The starting design is a 64-residue minibinder that lays two helices against the DNA repair protein RadC from Lachnoclostridium phytofermentans.

Target sequence: MKINVYNTMLNEETRHNELKIEKSIICEDNNKLESPSEIQKLMKEQFQIHKKAEEYVYLVSLDMKCNPLGIFELSHGTVNSSLIMPREIFIRALLSGAVGIIIVHNHPSSDITPSKQDLLVTEKIAQAGNMIGVELLDHIIIGGNEYCSLKEMGVL

Starting binder: GRRSSSDRASYRRNVLEKKLDRLDDAMDDPEKRDKAKEIAEELKKFADDNKEYFGALVRVVPDS

Backbone model:
């Protein structure tokens, strides 16, 4: 199974942002990326998300069988108003042909407690996803060797 | 045109982005819930009808 990892790059000729394949991950035929622990394992192994000194936000797009269609870096930095907005989420989801999405981010502090903003953005994306037909399956917060799944908490 | 496939993909991406902005705006207003649902249905249909053009928006940059 091949998972493309995308980043946004400025096209210097057109001055527009474009999606670029940053790398491809070759995985065994393992369809368990809807499980929080499998997503944590992937994000730790491939992105060292647990070692990032800043907050990083990723989007995982998924097909009907929960096979990953792509992984996108949405933002990084100390600004928690790196707004996870419907536009940024769903343009990437729809371009990859997703029927499901997972949002993943880290807390550099290792405190996996969802912030109020984390809860608010989760509700907004879930509502938009239900209307569009691209379901928000989970929002996962990673800190150190721990994770918090908002699905397991009953938020989703 | 000079950029036939890429230009068509860019146009359709722009249409999709504008519809997503409209959806976001409508979702912020509780009185526009029916409008938000209508926009979301338009979004999904437009994306499904135009899938073949979105591949041109992803580039593999050659190593050089």
């Amino acid at each position: 199974m091949k998972i493309n990892v995308y980043n946004t790059m400025l096209n210097e000729e057109t001055r527009h942002n474009e999606l670029k394949i940053e790398k491809s991950i070759i995985c065994e035929d393992n369809n368990k990326l809807e499980s929080p622990s499998e997503i944590q394992k992937l994000m730790k192994e491939q992105f060292q998300i647990h070692k990032k000194a800043e907050e990083y936000v990723y989007l995982v797009s998924l097909d009907m069988k929960c096979n990953p269609l792509g992984i996108f870096e949405l933002s990084h930095g100390t600004v928690n108003s790196s707004l996870i907005m419907p536009r940024e989420i769903f343009i990437r989801a729809l371009l990859s042909g997703a029927v499901g999405i997972i949002i993943v981010h880290n807390h550099p502090s290792s405190d996996i407690t969802p912030s109020k903003q984390d809860l608010l953005v989760t509700e907004k994306i879930a509502q938009a996803g239900n209307m569009i037909g691209v379901e928000l399956l989970d929002h996962i917060i990673i800190g150190g060797n721990e994770y918090c799944s908002l699905k397991e908490m009953g938020v989703l | 045109g000079r950029r036939s496939s890429s230009d068509r993909a860019s146009y359709r991406r722009n249409v999709l982005e504008k519809k997503l902005d409209r959806l976001d705006d409508a979702m912020d207003d509780p009185e526009k819930r029916d409008k938000a649902k209508e926009i979301a249905e338009e979004l999904k249909k437009f994306a499904d009808d135009n899938k073949e053009y979105f591949g041109a928006l992803v580039r593999v940059v050659p190593d050089s």

On the binder's first helix, Leu16, Leu20, Leu23 and Met27 cover a largely hydrophobic target surface that includes Phe90, Ile91, Leu94, Ala128 and Ile132. Binder Glu17 and Asp21 form salt bridges with target Arg87, as do binder Asp24 and Asp28 with target Lys124. The second helix runs from target Met131 past Leu95 to the strands carrying Tyr6 and Ile21.

Nothing here is measured in a lab: structures and outcomes alike are computed predictions.

The first variant changes leucine 23 to phenylalanine, aspartate 24 to glutamine, methionine 27 to phenylalanine and valine 61 to isoleucine. In terms of predicted binding, it is an improvement over the starting design. Phe23 keeps target Ile132 and adds Ala128 and Met131, while Phe27 adds target Pro86 and Met131. Gln24 trades the salt bridge for a hydrogen bond to the backbone of target Arg87, and Ile61 reaches further along the target strand. Fuller coverage by the rings plausibly helps, though no replacement is isolated. All four carry forward as the current lead.

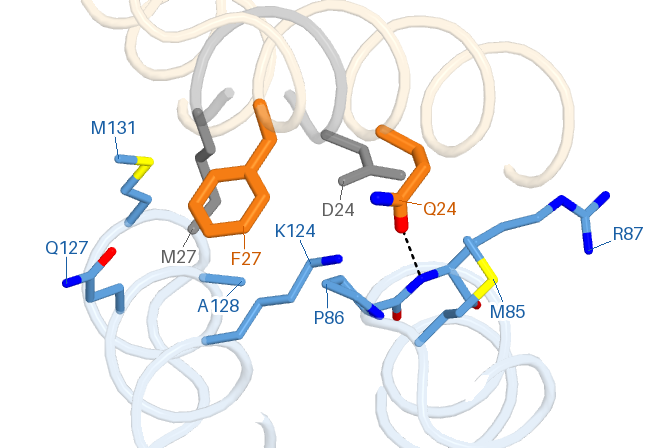
Methionine 27 to phenylalanine and aspartate 24 to glutamine, with old side chains gray, new ones orange, and target residues, including Pro86, Arg87 and Met131, blue. Each close-up shows one of several predicted models, with close polar atoms joined by dashes; the discussion ignores those that don't recur across predictions.

Changing aspartate 28 to phenylalanine and valine 58 to leucine seems to enhance predicted affinity. Position 28 gives up its salt bridge and lays a ring against target Met85, Pro86 and Lys124. Leu58 keeps target Tyr6 and exchanges Ile21 for Leu19, Leu95 and Ser96. Added nonpolar contact at either site may outweigh the lost charge pair. Both replacements join the current lead.

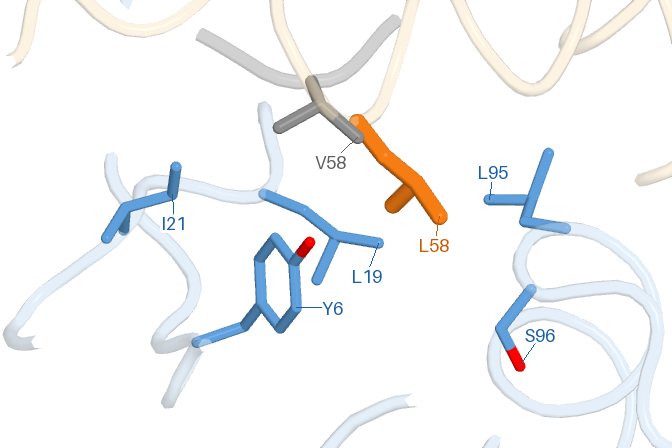
Valine 58 to leucine, among target Tyr6, Leu19, Ile21, Leu95 and Ser96.

Introducing arginine 13 to glutamine and leucine 20 to arginine is expected to lower binding sharply. In the current lead, Arg13 hydrogen-bonds to the backbone of target Asn17, and Leu20 rests on target Phe90 and Ile91. The variant cannot be placed reliably, but a charge in that hydrophobic patch is a likely cost.

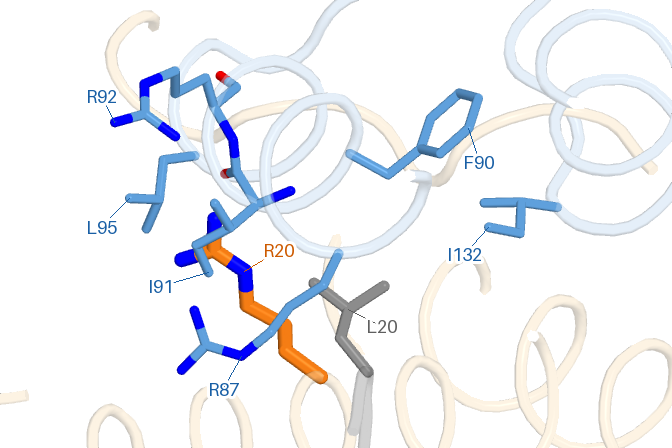
Leucine 20 to arginine, overlaid on the earlier pose near target Arg87, Phe90 and Ile91.

In terms of modelled binding, arginine 13 to leucine with phenylalanine 23 to leucine is a large step backward from the current lead. Leu13 touches target Ile91 and Leu95, but its side chain cannot hydrogen-bond to Asn17. Leu23 retains only target Ile132, and binder Phe27 slips off target Pro86. Either the missing hydrogen bond or the thinner packing could be responsible.

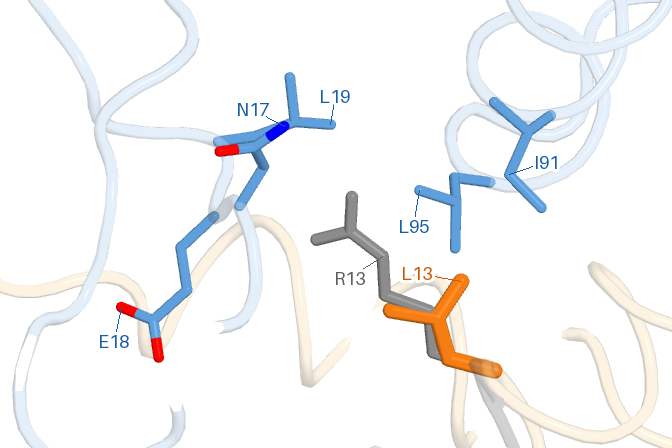
Arginine 13 to leucine, beside target Asn17, Ile91 and Leu95.

Changing phenylalanine 27 to tryptophan and alanine 40 to phenylalanine seems to diminish computed affinity greatly. Binder Phe27 and Ala40 both meet target Met131 in the current lead, one from each helix. Enlarging both may overfill that space, although the variant yields no dependable structure to show it.

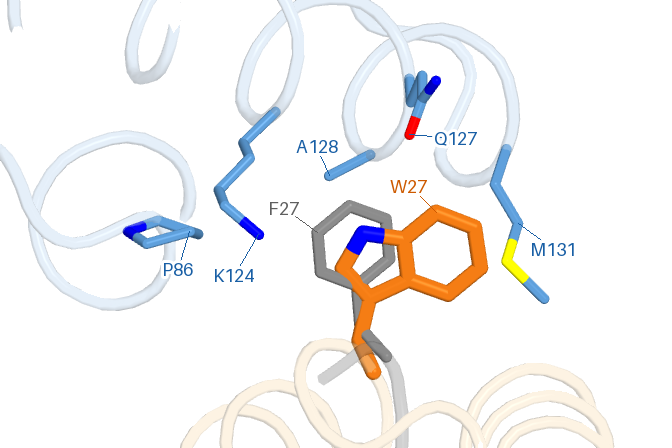
Phenylalanine 27 to tryptophan, with target Pro86, Lys124, Gln127, Ala128 and Met131.

Introducing arginine 8 to glutamate, phenylalanine 28 to asparagine, lysine 37 to arginine and isoleucine 61 to alanine is predicted to leave binding roughly intact. Position 8 has no lasting contact either way, and Arg37 meets target Met131 as lysine does. Asn28 and Ala61 only graze target Lys124 and Ile21, respectively, which suggests that bulk at these two positions is dispensable. The current lead is unchanged.

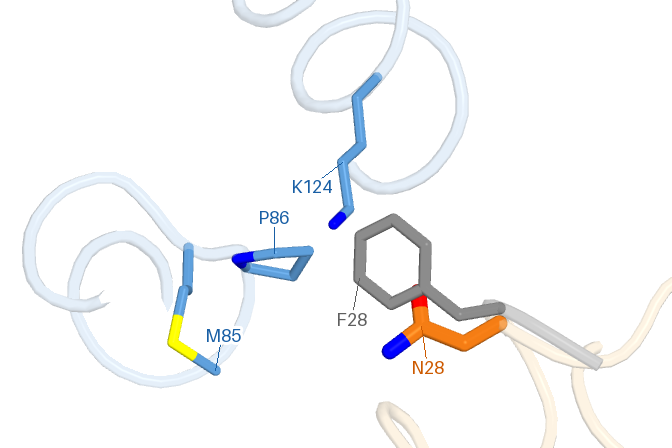
Phenylalanine 28 to asparagine, next to target Met85, Pro86 and Lys124.

The next variant changes leucine 16 to tyrosine, glutamine 24 to threonine, alanine 40 to isoleucine and phenylalanine 54 to isoleucine. In predicted binding, it is a long step backward, and its placement is uncertain. In the current lead, Leu16 and Phe54 share target Leu95, Ala40 sits against target Met131 and Ile132, and Gln24 bonds to the target backbone. Crowding at 16 or 40 and lost reach at 24 or 54 are all possible causes.

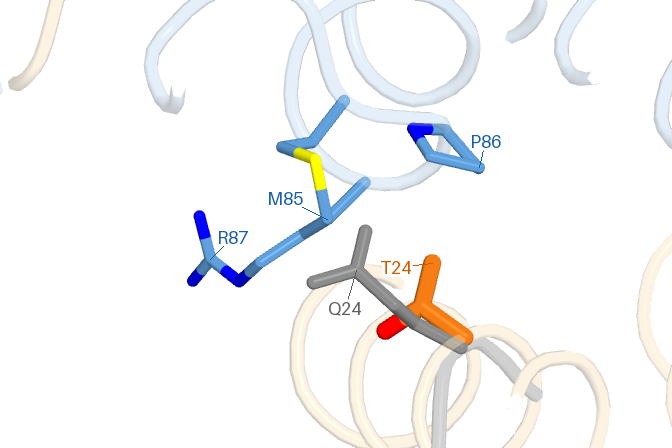
Glutamine 24 to threonine, overlaid on the earlier pose by target Met85, Pro86 and Arg87.

Changing leucine 16 to methionine and leucine 20 to isoleucine seems to leave modelled affinity intact. Met16 holds target Leu94 and Leu95 but releases Ile91, while Ile20 keeps target Ile91 and swaps Phe90 for Arg87. The patch apparently tolerates other hydrophobic shapes of similar size. Neither replacement is carried forward.

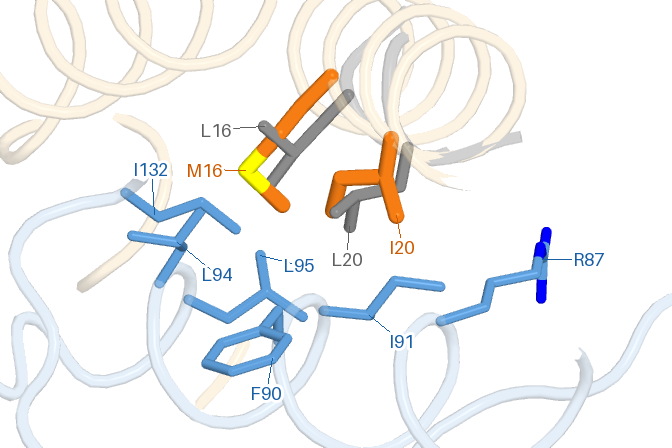
Leucine 20 to isoleucine and leucine 16 to methionine, against target Arg87, Phe90, Ile91, Leu94 and Leu95.

Introducing glutamate 42 to aspartate and proline 62 to alanine is expected to raise binding. Position 42 makes no steady contact before or after. Ala62 brushes target Asn4, Tyr6 and Ile21, where proline has no lasting hold, and binder Ile61 gains target Tyr6. Proline lacks the backbone hydrogen that a helix uses, so removing it may let the helix end settle against the strands, though the contact changes are modest. Both replacements enter the current lead.

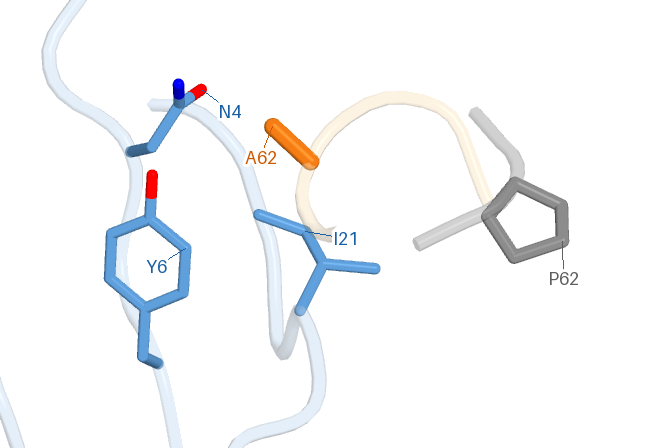
Proline 62 to alanine, with the old binder overlaid on the new pose near target Asn4, Tyr6 and Ile21.

In terms of computed binding, glutamate 17 to aspartate with lysine 37 to arginine is a step backward from the current lead. Glu17 pairs with target Arg87 and leans on Ile91, whereas aspartate, one carbon shorter, scarcely reaches either. Arg37 keeps target Met131 and also occurs in an earlier neutral variant, so the shortened acid is the likelier cause.

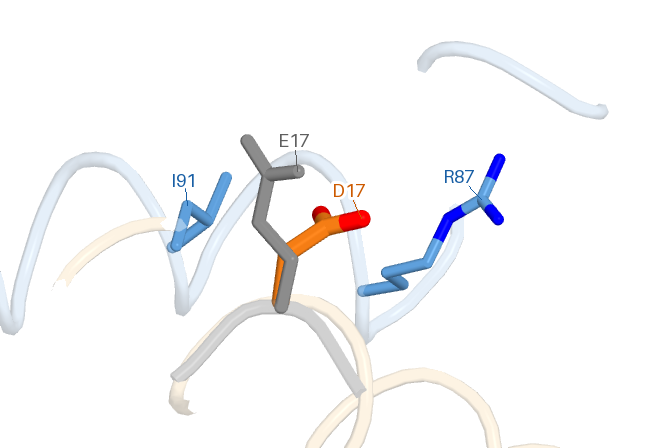
Glutamate 17 to aspartate, beside target Arg87 and Ile91.

Changing lysine 44 to glutamine and serine 64 to glutamine seems to diminish predicted affinity. Lys44 only skims target Ile132 and Gly133, while Gln44 sits against Ile132 and hydrogen-bonds to its backbone. Position 64 loses a faint touch on target Ile21. These contacts do not explain the decline.

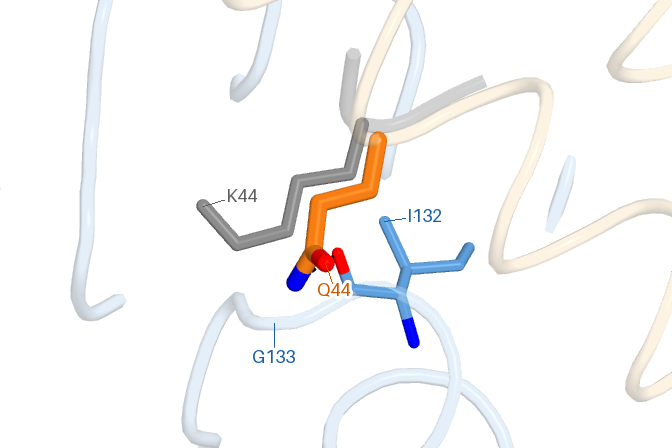
Lysine 44 to glutamine, near target Ile132 and Gly133.

Introducing lysine 37 to arginine and lysine 44 to glutamine is predicted to lower binding. Arg37 stays on target Met131 and Gln44 again bonds to the backbone of target Ile132, but binder Leu43 loses target Leu94. An extra hydrogen bond does not guarantee a better design, and the lysine at 44 may contribute something, such as its charge, that direct contacts do not reveal.

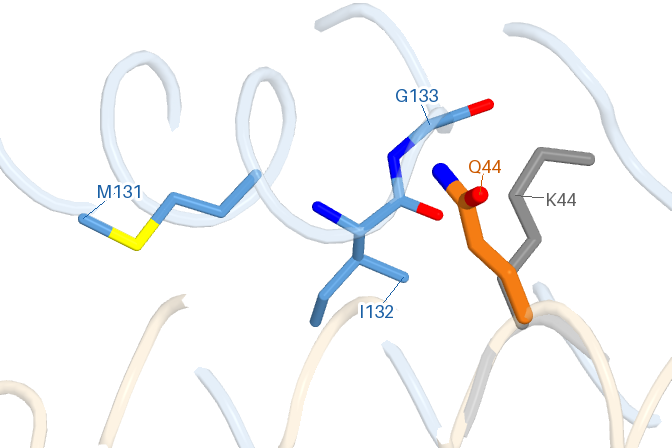
Lysine 44 to glutamine, with target Met131, Ile132 and Gly133.

Another variant changes leucine 20 to glutamate, phenylalanine 23 to glutamine, lysine 37 to glutamate and alanine 62 to valine. For modelled binding, it is a major step backward, and no trustworthy arrangement emerges. In the current lead, positions 20, 23 and 37 cover target Phe90, Ile91, Ala128, Met131 and Ile132, while Ala62 makes only light contact. Burying polar and charged groups on that surface would strip them of water with little in return, which probably contributes.

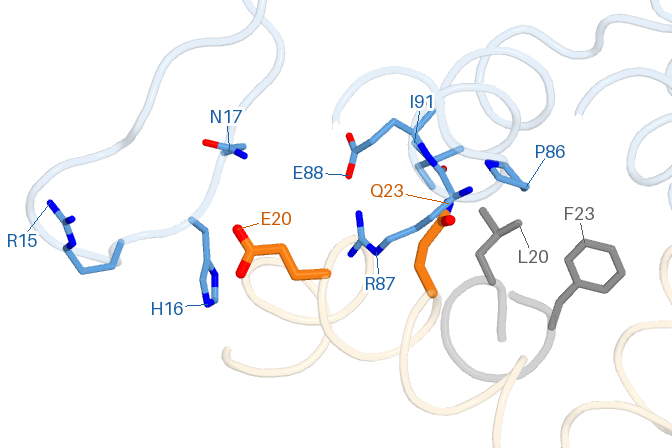
Phenylalanine 23 to glutamine and leucine 20 to glutamate, overlaid on the earlier pose with target Asn17, Pro86, Arg87 and Ile91.

Changing glutamate 17 to aspartate and lysine 44 to glutamine seems to diminish computed affinity. Here Asp17 keeps the salt bridge to target Arg87 but loses Ile91. Gln44 bonds to the backbone of target Met131 and Ile132, and binder Leu43 again leaves target Leu94. Glutamate may matter for its nonpolar stem as well as its charge, but the two replacements cannot be separated.

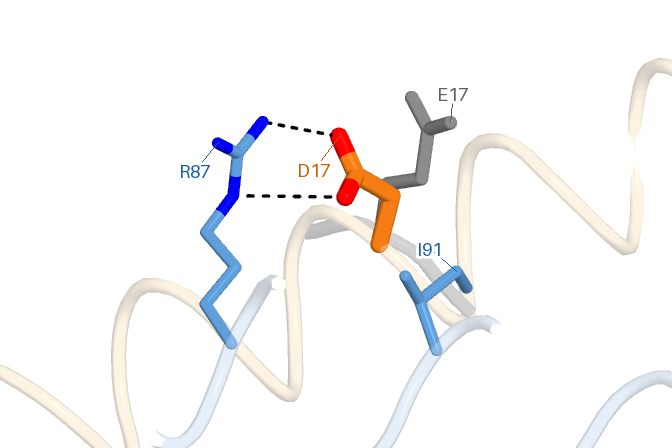
Glutamate 17 to aspartate, facing target Arg87 and Ile91.

Introducing arginine 13 to leucine, leucine 16 to isoleucine, phenylalanine 23 to glutamate and leucine 43 to lysine is expected to lower binding severely. In the current lead, Arg13 and Leu16 touch target Leu95, and Phe23 and Leu43 converge on target Ile132. The variant's docking is too uncertain to read, but placing charges around that isoleucine is a plausible cause.

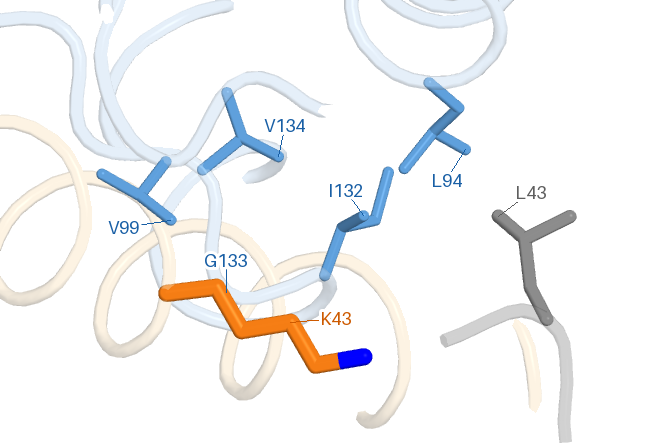
Leucine 43 to lysine, overlaid on the earlier pose among target Leu94, Val99, Ile132 and Val134.

In terms of predicted binding, aspartate 21 to alanine with lysine 44 to glutamine is a step backward from the current lead. Alanine cannot form the salt bridge to target Arg87 and hardly meets it. Gln44 makes no hydrogen bond to the target this time, and binder Leu43 loses target Leu94. The missing charge pair may hurt, but every variant carrying Gln44 fares worse, so the share due to position 21 is unclear.

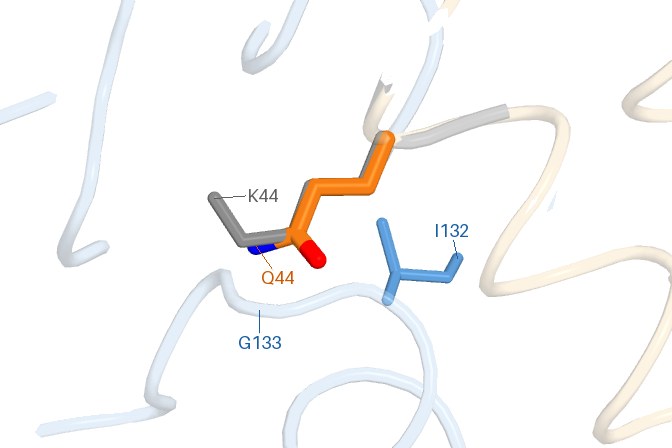
Lysine 44 to glutamine, alongside target Ile132 and Gly133.

Changing glutamine 24 to asparagine and phenylalanine 28 to tyrosine seems to diminish modelled affinity. The shorter Asn24 still touches target Arg87 but loses both the backbone hydrogen bond and Met85. Tyr28 keeps only target Pro86. Since an earlier variant sheds the ring at 28 with no net cost, lost reach at 24 is the more likely explanation, though tyrosine's hydroxyl could also be a poor fit.

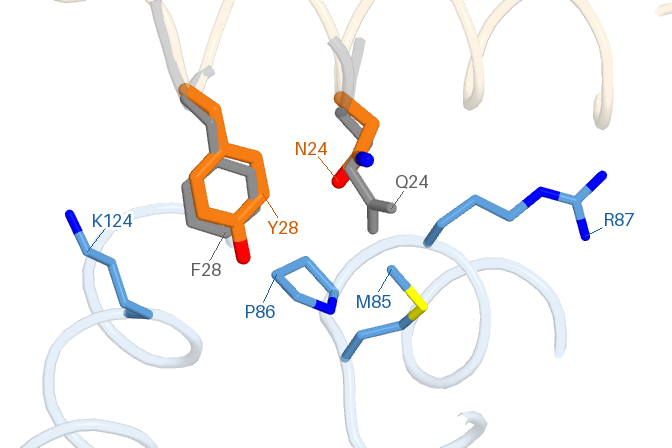
Glutamine 24 to asparagine and phenylalanine 28 to tyrosine, by target Met85, Pro86, Arg87 and Lys124.

The best design overall carries Phe23, Gln24, Phe27, Phe28, Asp42, Leu58, Ile61 and Ala62. It is predicted to bind far better than the start, with a confidently modelled interface.

Final binder: GRRSSSDRASYRRNVLEKKLDRFQDAFFDPEKRDKAKEIAEDLKKFADDNKEYFGALLRVIADS

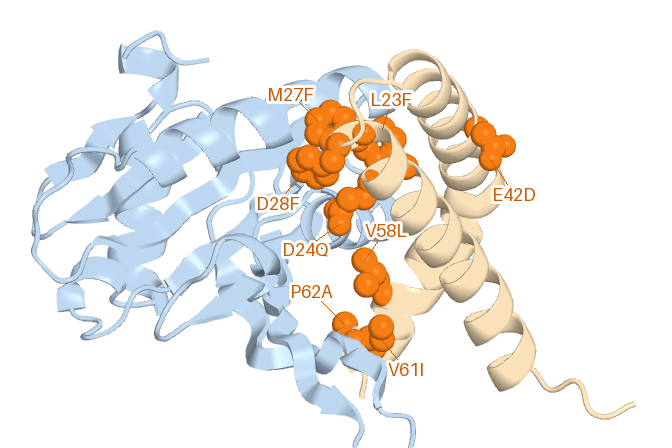
The whole final complex, with the target pale blue, the binder pale orange and side chains that differ from the start as orange spheres.

Against this target, the predictions favor a hydrophobic core. Medium-sized nonpolar side chains at binder positions 16 and 20 cover target Phe90, Ile91, Leu94 and Leu95, and phenylalanines at 23 and 27 cover the target helix bearing Ala128, Met131 and Ile132. The binder's second helix backs them with a small Ala40 and nonpolar Leu43 and Phe54, then meets the target strands with Leu58 and with alanine in place of proline at 62.

At the rim, they favor polar side chains with enough reach: binder Glu17 and Asp21 for the charge of target Arg87, and binder Gln24 for its backbone. They also favor keeping binder Arg13 and Lys44, for less clear reasons, while positions 28 and 61 appear more forgiving. They disfavor charged or polar groups at 20, 23 and 43, extra bulk around 27 and 40, shorter side chains at 17 and 24, and glutamine at 44. Each of these preferences is inferred from replacements made in combination.